Student: I want to learn what makes a binder better against WbbJ, a bacterial O-acetyltransferase of lipopolysaccharide biosynthesis. The binder is a 93-residue miniprotein. How does it sit on the target before anything is changed?
Target sequence: MNLGKRLTTGVGCRLDAFPSEPKIVLHVGNDVQINDYVHIAAIESITIKDRVLIASKVFITDHNHGSYGANHIHTSPLVPPLERALSSSAVIVEEDVWIGEFVSILPGVTIGKGSIVGTMSVVTKDIPPFSIALGSPAKVIKQFDFEKNEWVRV
Starting binder sequence: GRRPNTFRSPDPDRDATLTVRLPFPVKDAAGRPVRRPETFTITAPADQPPDGPTRIYLDYSARQPGVGARQVEYAKNLIRNIDPDANIIVRRL

Folding the sequences together gives this model.
């Protein structure tokens, strides 16, 4: 794993990197702040870019036990979870993103630059840059209008 | 205020603790290279020297001498990239 300069963490944080081949699968940029009890688990690729703020009790993963996505062969529910093959899809958290408390970031998600994810959200799809998203599943509720210098509802 | 290039909690009254899990290269019984999971914890206590480098404790559990040395070296390199001036204190669990 690569951890950037001036990384700060709270208590009880865990970073897991378990690639199938000898490669770096977790990249954390510079000036990242991570609060208490954050868990980041990578097997393929997780990138946290510069100046990201991760609040307490956030979970970020690039993998599942089994495959359930629209473009994949699905895993039967008759297979016990620990016997299911891992599936993975890269996660990217762009610069200056603020991830609120108790957020889950799921496989294959890109969170665009400068975006905000509200507390207790489950992010299952990409969030565009300069957006506010919240909910389970997370939905974009505001975007920043640079001409008005305002957060506007969408 | 604090120097921006030091590994510490964003709350000055709390410790910073980070547990890292990743595979390390070892040899199996047939002498073939394999990768096995190892765990270490880095801690920057809240009670820091006021003007000196940040004290960071590196806790590791590998008991085999060759594996432990590589784990410590890897962890020291991680810590030095985060905070190049860190005072690293190594503790075997």
């Amino acid at each position: 794993m690569n951890l950037g300069k001036r990384l700060t963490t709270g208590v009880g944080c865990r970073l897991d990197a378990f690639p199938s081949e000898p490669k770096i699968v977790l990249h954390v940029g510079n000036d990242v702040q991570i609060n208490d009890y954050v868990h980041i688990a990578a097997i393929e690729s997780i990138t946290i870019k510069d100046r990201v703020l991760i609040a307490s009790k956030v979970f970020i993963t690039d993998h599942n036990h089994g495959s359930y996505g629209a473009n994949h062969i699905h895993t039967s529910p008759l297979v016990p979870p620990l016997e299911r093959a891992l599936s993975s899809s890269a996660v990217i958290v762009e610069e200056d993103v603020w991830i609120g408390e108790f957020v889950s970031i799921l496989p294959g998600v890109t969170i665009g630059k400068g975006s905000i994810v509200g507390t207790m959200s489950v992010v299952t799809k990409d969030i565009p840059p300069f957006s506010i998203a919240l909910g389970s599943p997370a939905k974009v509720i505001k975007q920043f209008d640079f001409e008005k210098n305002e957060w506007v509802r969408v | 205020g604090r120097r921006p290039n030091t590994f510490r909690s964003p709350d000055p009254d709390r410790d910073a603790t980070l547990t890292v899990r990743l595979p390390f290269p070892v040899k199996d019984a047939a002498g073939r290279p394999v990768r096995r999971p190892e765990t270490f914890t880095i801690t920057a206590p809240a009670d820091q020297p006021p003007d000196g480098p940040t004290r960071i404790y590196l806790d590791y559990s590998a008991r085999q001498p060759g594996v432990g040395a590589r784990q410590v070296e890897y962890a020291k390199n991680l810590i030095r990239n985060i905070d190049p001036d860190a005072n690293i204190i190594v503790r075997r669990l």

Tutor: Both the structures and the verdicts we discuss are computed, not measured, so real binding remains unknown. In the model, the binder lies along the target's N-terminal stretch. Its first strand, from Thr17 to Pro23, runs beside target residues 10 to 19. Binder Thr17, Thr19 and Arg21 make backbone-to-backbone hydrogen bonds there, while Leu18 rests on target Thr9, Cys13 and Leu15. One helix supplies Tyr74, Leu78, Asn81 and Ile82, which meet target Met1, Leu3, Arg6 and Leu7. The N-terminal loop adds Asn5 against target Arg6, Phe7 against target Thr9, and a salt bridge from Arg14 to target Asp36. This design is our first reference.

Student: Take F7W + R35Q. Phe7 sits on target Thr9, and Arg35 lies loosely near target Pro19, Glu21 and Pro22. What happens?

Tutor: The mutant is disfavored by the calculation, so the reference stays. Trp7 actually gains ground, reaching target Thr8 as well as Thr9 and hydrogen-bonding to Thr9. Gln35 has no steady contact. Losing arginine's long, charged side chain may matter, but the pair was tested together, so neither substitution can be blamed alone.

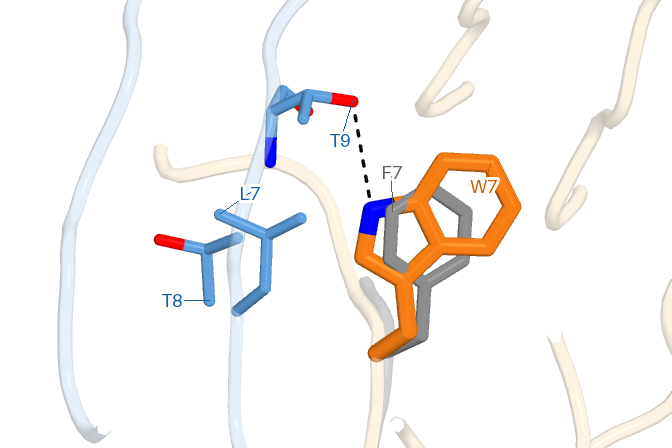
F7W on the binder, drawn with target Leu7, Thr8 and Thr9; the old side chain is gray, the new one orange and the target blue. In every panel, a dashed line is a polar contact in that particular model; only those that persist from model to model count as bonds in the text.

Student: Next is A16L + L18I. Ala16 only grazes target Thr9 and Gly10, whereas Leu18 is the residue resting on Thr9, Cys13 and Leu15.

Tutor: Here the calculation strongly disfavors the mutant, and the reference is unchanged. Leu16 now presses on target Gly10, but Ile18 no longer holds Cys13. Elsewhere, Thr17 loses its side-chain hydrogen bond to the backbone of target Gly12, and Leu78 loses target Leu3. Isoleucine is as greasy as leucine but shaped differently, so a poorer fit at 18 is one possible reason.

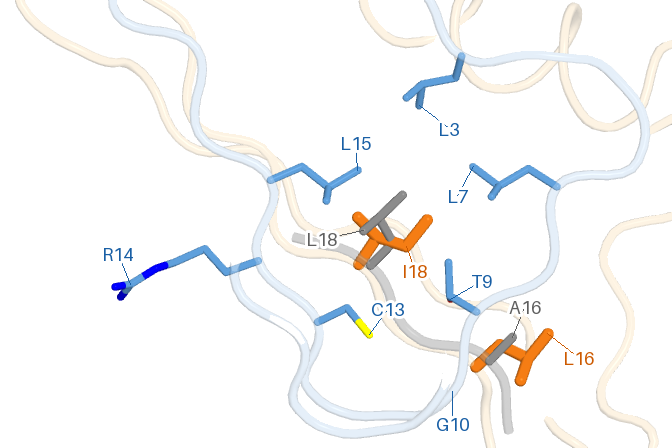
L18I and A16L on the binder, drawn with target residues including Thr9, Gly10, Cys13 and Leu15.

Student: What about D13G + D15P? Asp13 has no steady partner on the target, and Asp15 makes only slight contact with target Gly10 and Val11.

Tutor: This one is favored by the calculation and becomes the new reference. Gly13 still touches nothing steadily, but Pro15 now lies against target Val11. The loop before it also engages more: Asn5 hydrogen-bonds to target Arg6, Arg8 pairs backbone to backbone with target Thr9, and Pro10 contacts target Thr8. Replacing a charged side chain with a nonpolar one beside a valine probably helps, though glycine's share can't be separated.

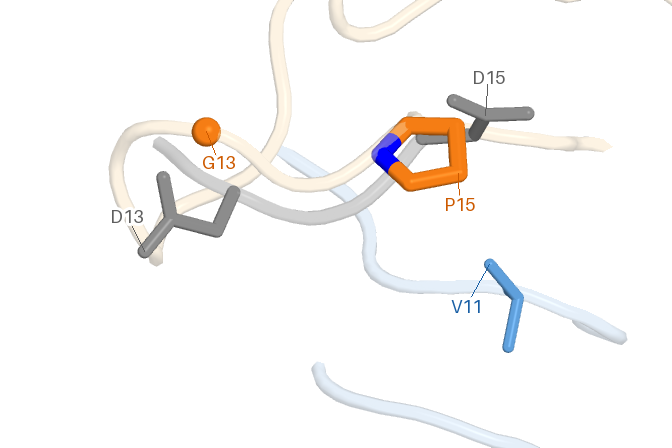
D15P and D13G on the binder, drawn with target Val11.

Student: On that new reference, consider L18F + N81D. Leu18 still covers target Thr9, Cys13 and Leu15, and the Asn81 side chain hydrogen-bonds to the backbone of target Leu3.

Tutor: The mutant is strongly disfavored by the calculation; the reference holds. Phe18 keeps all three neighbors and adds target Leu3, yet Asp81 loses its hydrogen bond and is left with loose contacts. Pro10, Thr19 and Leu78 each lose a contact too. Phenylalanine's extra bulk may disturb the surroundings, but N81D could equally be the cause.

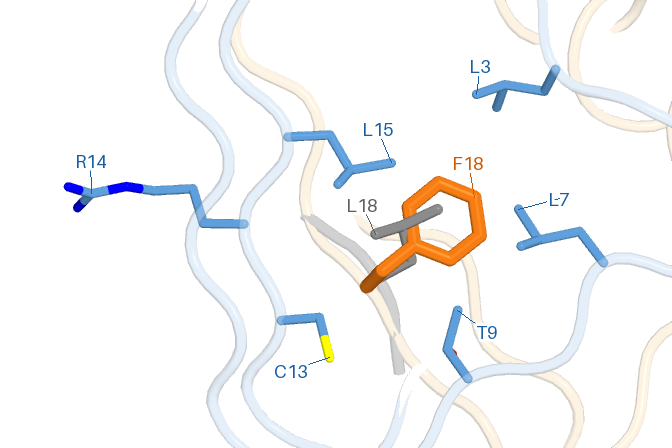
L18F on the binder, drawn with target residues including Leu3, Thr9, Cys13 and Leu15.

Student: Now P4N + P15V. Pro4 is only loosely near target Arg6, and Pro15 lies on target Val11.

Tutor: By the calculation it is disfavored, and we keep the reference. Asn4 stays as loosely placed as proline was. Val15 retreats to slight contact with target Gly10 and Val11. Valine is nonpolar too, so polarity isn't the whole story at 15; the weakened contact with Val11 is the likelier clue.

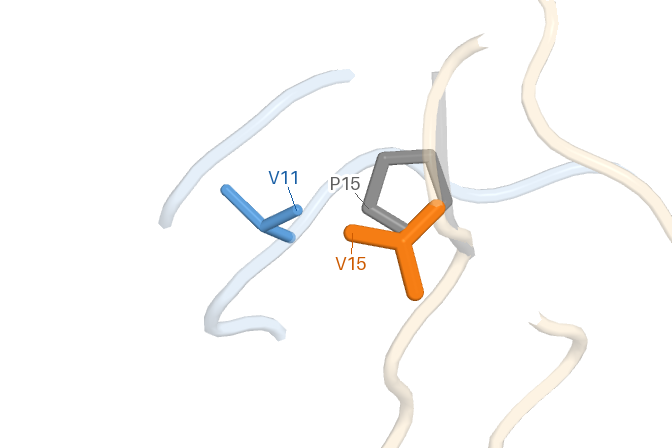
P15V on the binder, drawn with target Val11.

Student: R21E + I82V reverses a charge. Arg21 forms a salt bridge with target Asp16, lies near target Arg14 and Phe18, and pairs through its backbone with target Leu15 and Ala17. Ile82 covers target Leu3 and Leu7 and pairs through its backbone with target Arg6.

Tutor: That mutant is strongly disfavored by the calculation, leaving the reference in place. Glu21 swaps partners, bridging to target Arg14 but now sitting near the like charge of Asp16, and the backbone bond to Ala17 is gone. Val82 keeps its old contacts, so the trouble more likely comes from position 21, where repulsion from Asp16 is a plausible cause. Contacts made by Asn5 and Pro10 also disappear.

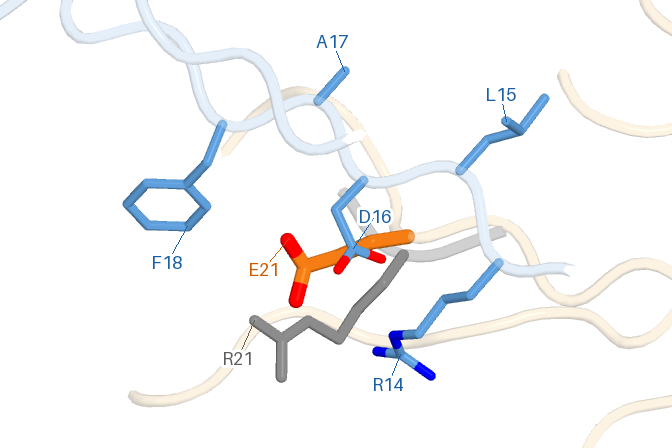
R21E on the binder, drawn with target Arg14, Leu15, Asp16, Ala17 and Phe18.

Student: How about P10N + L78D? Pro10 touches target Thr8, Thr9 and Gln33, while Leu78 sits on target Met1 and Leu3.

Tutor: Again the calculation strongly disfavors the change, and the reference stands. Neither new side chain is placed reliably in the model, so no new contacts can be described. A charged aspartate is poorly suited to the greasy Met1 and Leu3, which probably contributes, but the asparagine was changed at the same time.

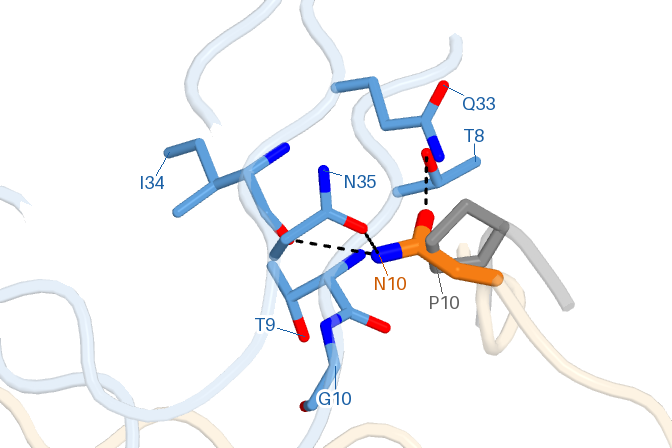
P10N on the binder, drawn with target residues including Thr8, Thr9 and Gln33.

Student: Position 10 comes up again in T6D + P10Q. Thr6 makes only slight contact with target Arg6 and Leu7.

Tutor: The calculation's answer is disfavored, with the reference unchanged. Gln10 hydrogen-bonds to target Thr8 and still touches Gln33, but it lets go of Thr9. Asp6 remains loosely placed. Meanwhile Asn5 loses its hydrogen bond to target Arg6, and Arg8 loses its backbone pairing with target Thr9. One new hydrogen bond may simply not repay those losses.

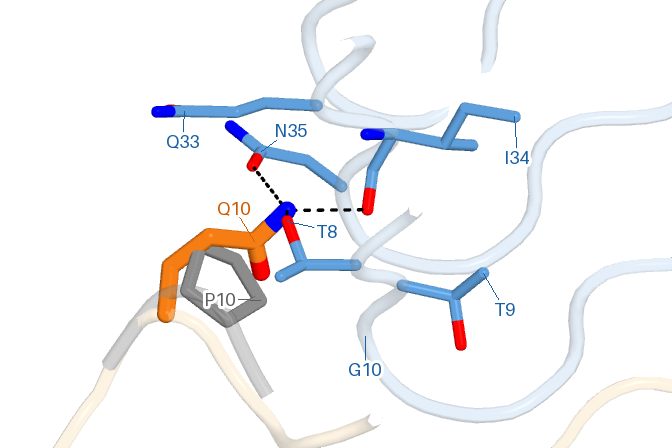
P10Q on the binder, drawn with target residues including Thr8, Thr9 and Gln33.

Student: P15E + G68T returns to the residue on target Val11. Gly68 has no steady contact with the target.

Tutor: It is disfavored by the calculation, so the reference carries on. Glu15 makes only slight contact with target Gly10 and Val11, much as Val15 did, and Thr68 touches nothing steadily. Leu78 also loses target Leu3. The weakened hold on Val11 is a reasonable suspect, though G68T is not ruled out.

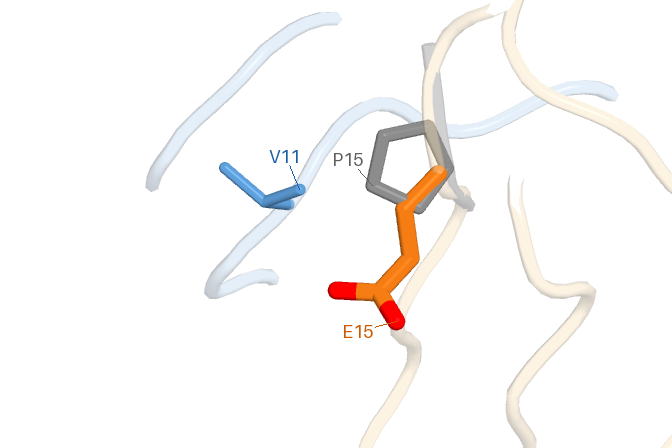
P15E on the binder, drawn with target Val11.

Student: Consider P4I + A16G. Pro4 is loosely near target Arg6, and Ala16 is loosely near target Thr9 and Gly10.

Tutor: This mutant, too, is disfavored by the calculation, and the reference remains. Ile4 has no steady contact, Gly16 keeps the same slight ones, and Pro10 loses target Thr8. These small shifts don't clearly explain the result.

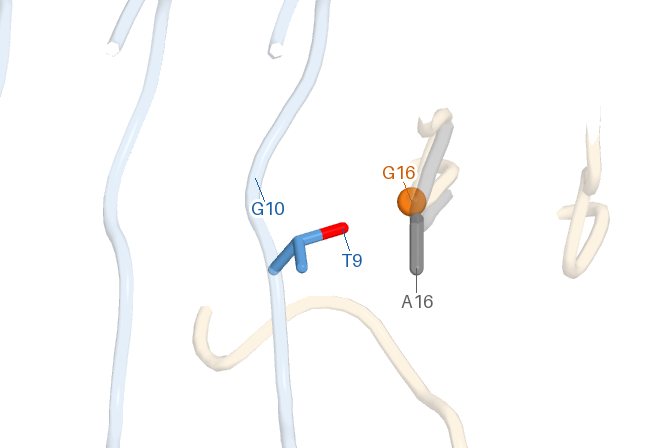
A16G on the binder, drawn with target Thr9 and Gly10.

Student: E38F + N87D lies away from the interface. Neither Glu38 nor Asn87 has a steady contact with the target. Does it matter?

Tutor: The mutant is favored by the calculation and becomes the new reference. Phe38 and Asp87 don't touch the target steadily either, so the contacts give no reason for the gain. Nor can we say which substitution matters.

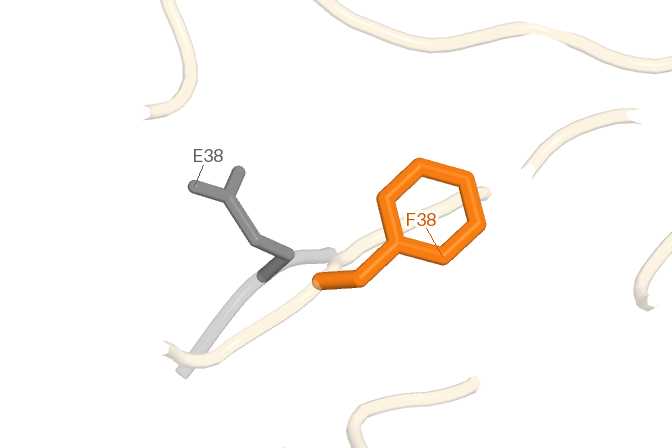
E38F on the binder, with no target residue close enough to be drawn.

Student: With that reference, try R8T + L78S. Arg8 lies on target Thr8 and pairs through its backbone with target Thr9; Leu78 covers target Met1 and Leu3.

Tutor: It comes out disfavored by the calculation, and the reference is kept. Binder Thr8 preserves the backbone pairing but loses the side-chain contact. Ser78 has no steady contact at all. Serine is small and polar, so an exposed greasy patch at Met1 and Leu3 may be part of the cost.

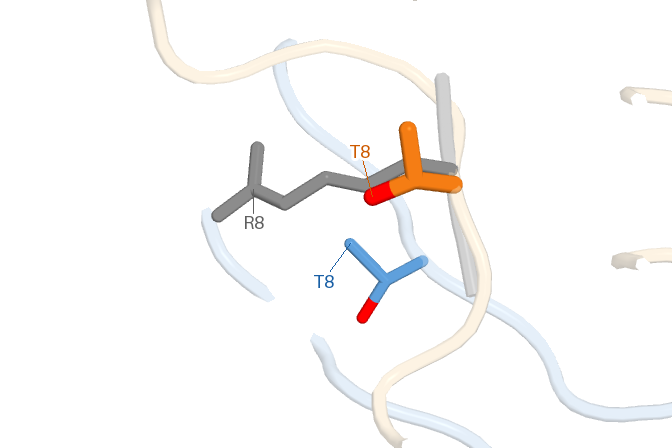
R8T on the binder, drawn with target Thr8.

Student: What does P25E + P50E do? Both prolines lack steady contacts with the target.

Tutor: It is neither favored nor disfavored by the calculation, and the reference is retained. The two glutamates have no steady target contacts either, which fits the lack of change.

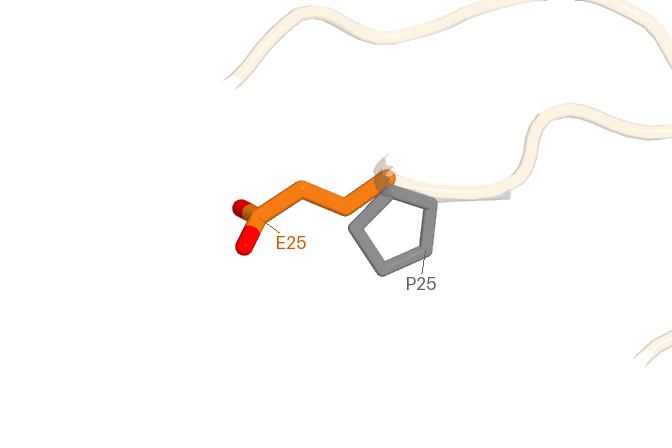
P25E on the binder, with no target residue close enough to be drawn.

Student: And T6A + A69P? Thr6 is loosely near target Arg6 and Leu7, and Ala69 touches nothing steadily.

Tutor: The calculation is neutral on this one as well, so the reference stays. Ala6 keeps a slight contact with target Leu7, and Pro69 has none. Arg8 loses its contact with target Thr8, at no evident predicted cost here.

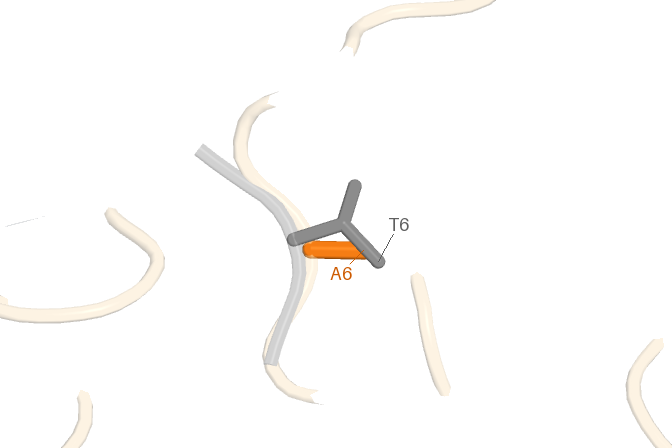
T6A on the binder, with no target residue close enough to be drawn.

Student: P10I + L78M keeps both positions nonpolar. Pro10 touches target Thr8, Thr9 and Gln33, and Leu78 touches Met1 and Leu3.

Tutor: Even so, the mutant is strongly disfavored by the calculation, and the reference is unchanged. Met78 keeps both contacts, but Ile10 only brushes its three neighbors. Arg8 loses its contacts with target Thr8 and Thr9, and Leu22 loses target Ala17. That points toward position 10, where isoleucine's different shape may fit less well, without proving it.

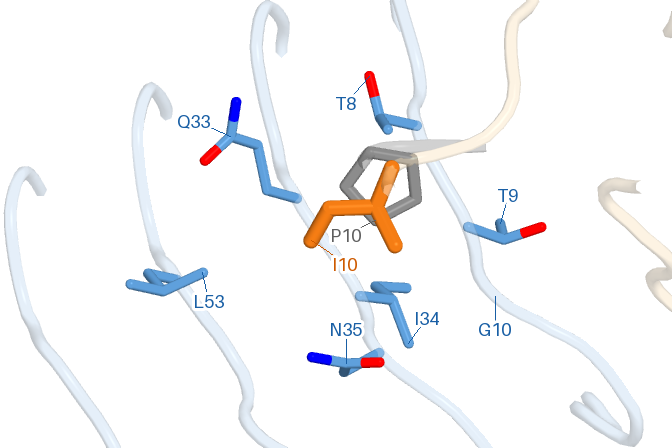
P10I on the binder, drawn with target residues including Thr8, Thr9 and Gln33.

Student: Then R2H + N81Y. Arg2 forms a salt bridge with target Asp31, though it also sits near the like charge of target Arg6. Asn81 hydrogen-bonds to the backbone of target Leu3.

Tutor: The mutant is disfavored by the calculation, and the reference stays put. His2 has no steady contact, so the salt bridge is gone. Tyr81 rests on Leu3 but lacks the hydrogen bond, while Leu22 and Leu78 each lose a contact. The missing salt bridge is a likely part of the cost, but Tyr81 may share it.

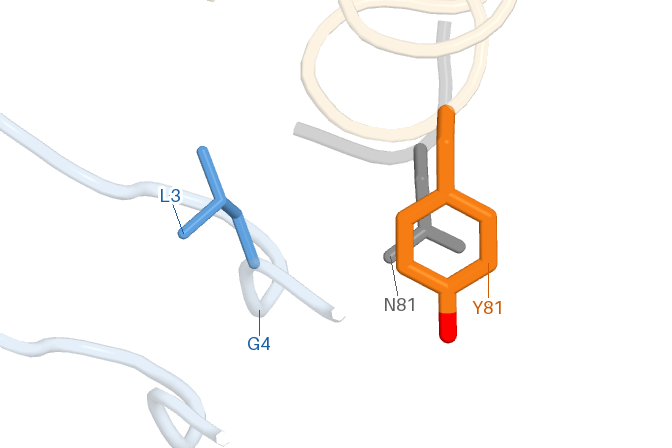
N81Y on the binder, drawn with target Leu3 and Gly4.

Student: So which design is the best overall?

Tutor: It is the reference carrying D13G + D15P and E38F + N87D, predicted to be better than the starting design.
Best design sequence: GRRPNTFRSPDPGRPATLTVRLPFPVKDAAGRPVRRPFTFTITAPADQPPDGPTRIYLDYSARQPGVGARQVEYAKNLIRNIDPDADIIVRRL

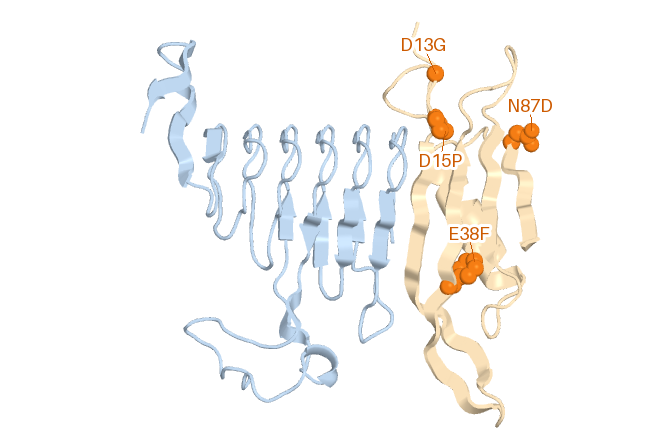
The whole final complex, with the target pale blue, the binder pale orange and the side chains that differ from the start shown as orange spheres.

Student: What, then, does this target want from a binder?

Tutor: The predictions favor a first strand that pairs with target residues 10 to 17, with leucine at 18: isoleucine and phenylalanine both fare much worse, though each had a partner substitution. They favor arginine at 21, facing target Asp16, over glutamate. In the loop, proline at 10 outperforms asparagine, glutamine and isoleucine, and proline at 15, against target Val11, outperforms aspartate, valine and glutamate, always in paired tests.

On the helix, Leu78 suits greasy Met1 and Leu3; mutants with aspartate or serine there lose that contact and fare worse, while methionine keeps it but was tested only alongside P10I. Asn81 is best kept for its hydrogen bond to Leu3, and Arg2 for its salt bridge to Asp31, again with shared blame. Avoid placing negative charge beside Asp16 or polar groups against Met1 and Leu3. More contact is not always better, as Trp7 and Phe18 show. Finally, positions off the interface can be neutral, like 25 and 50, or part of an unexplained gain, like 38 and 87.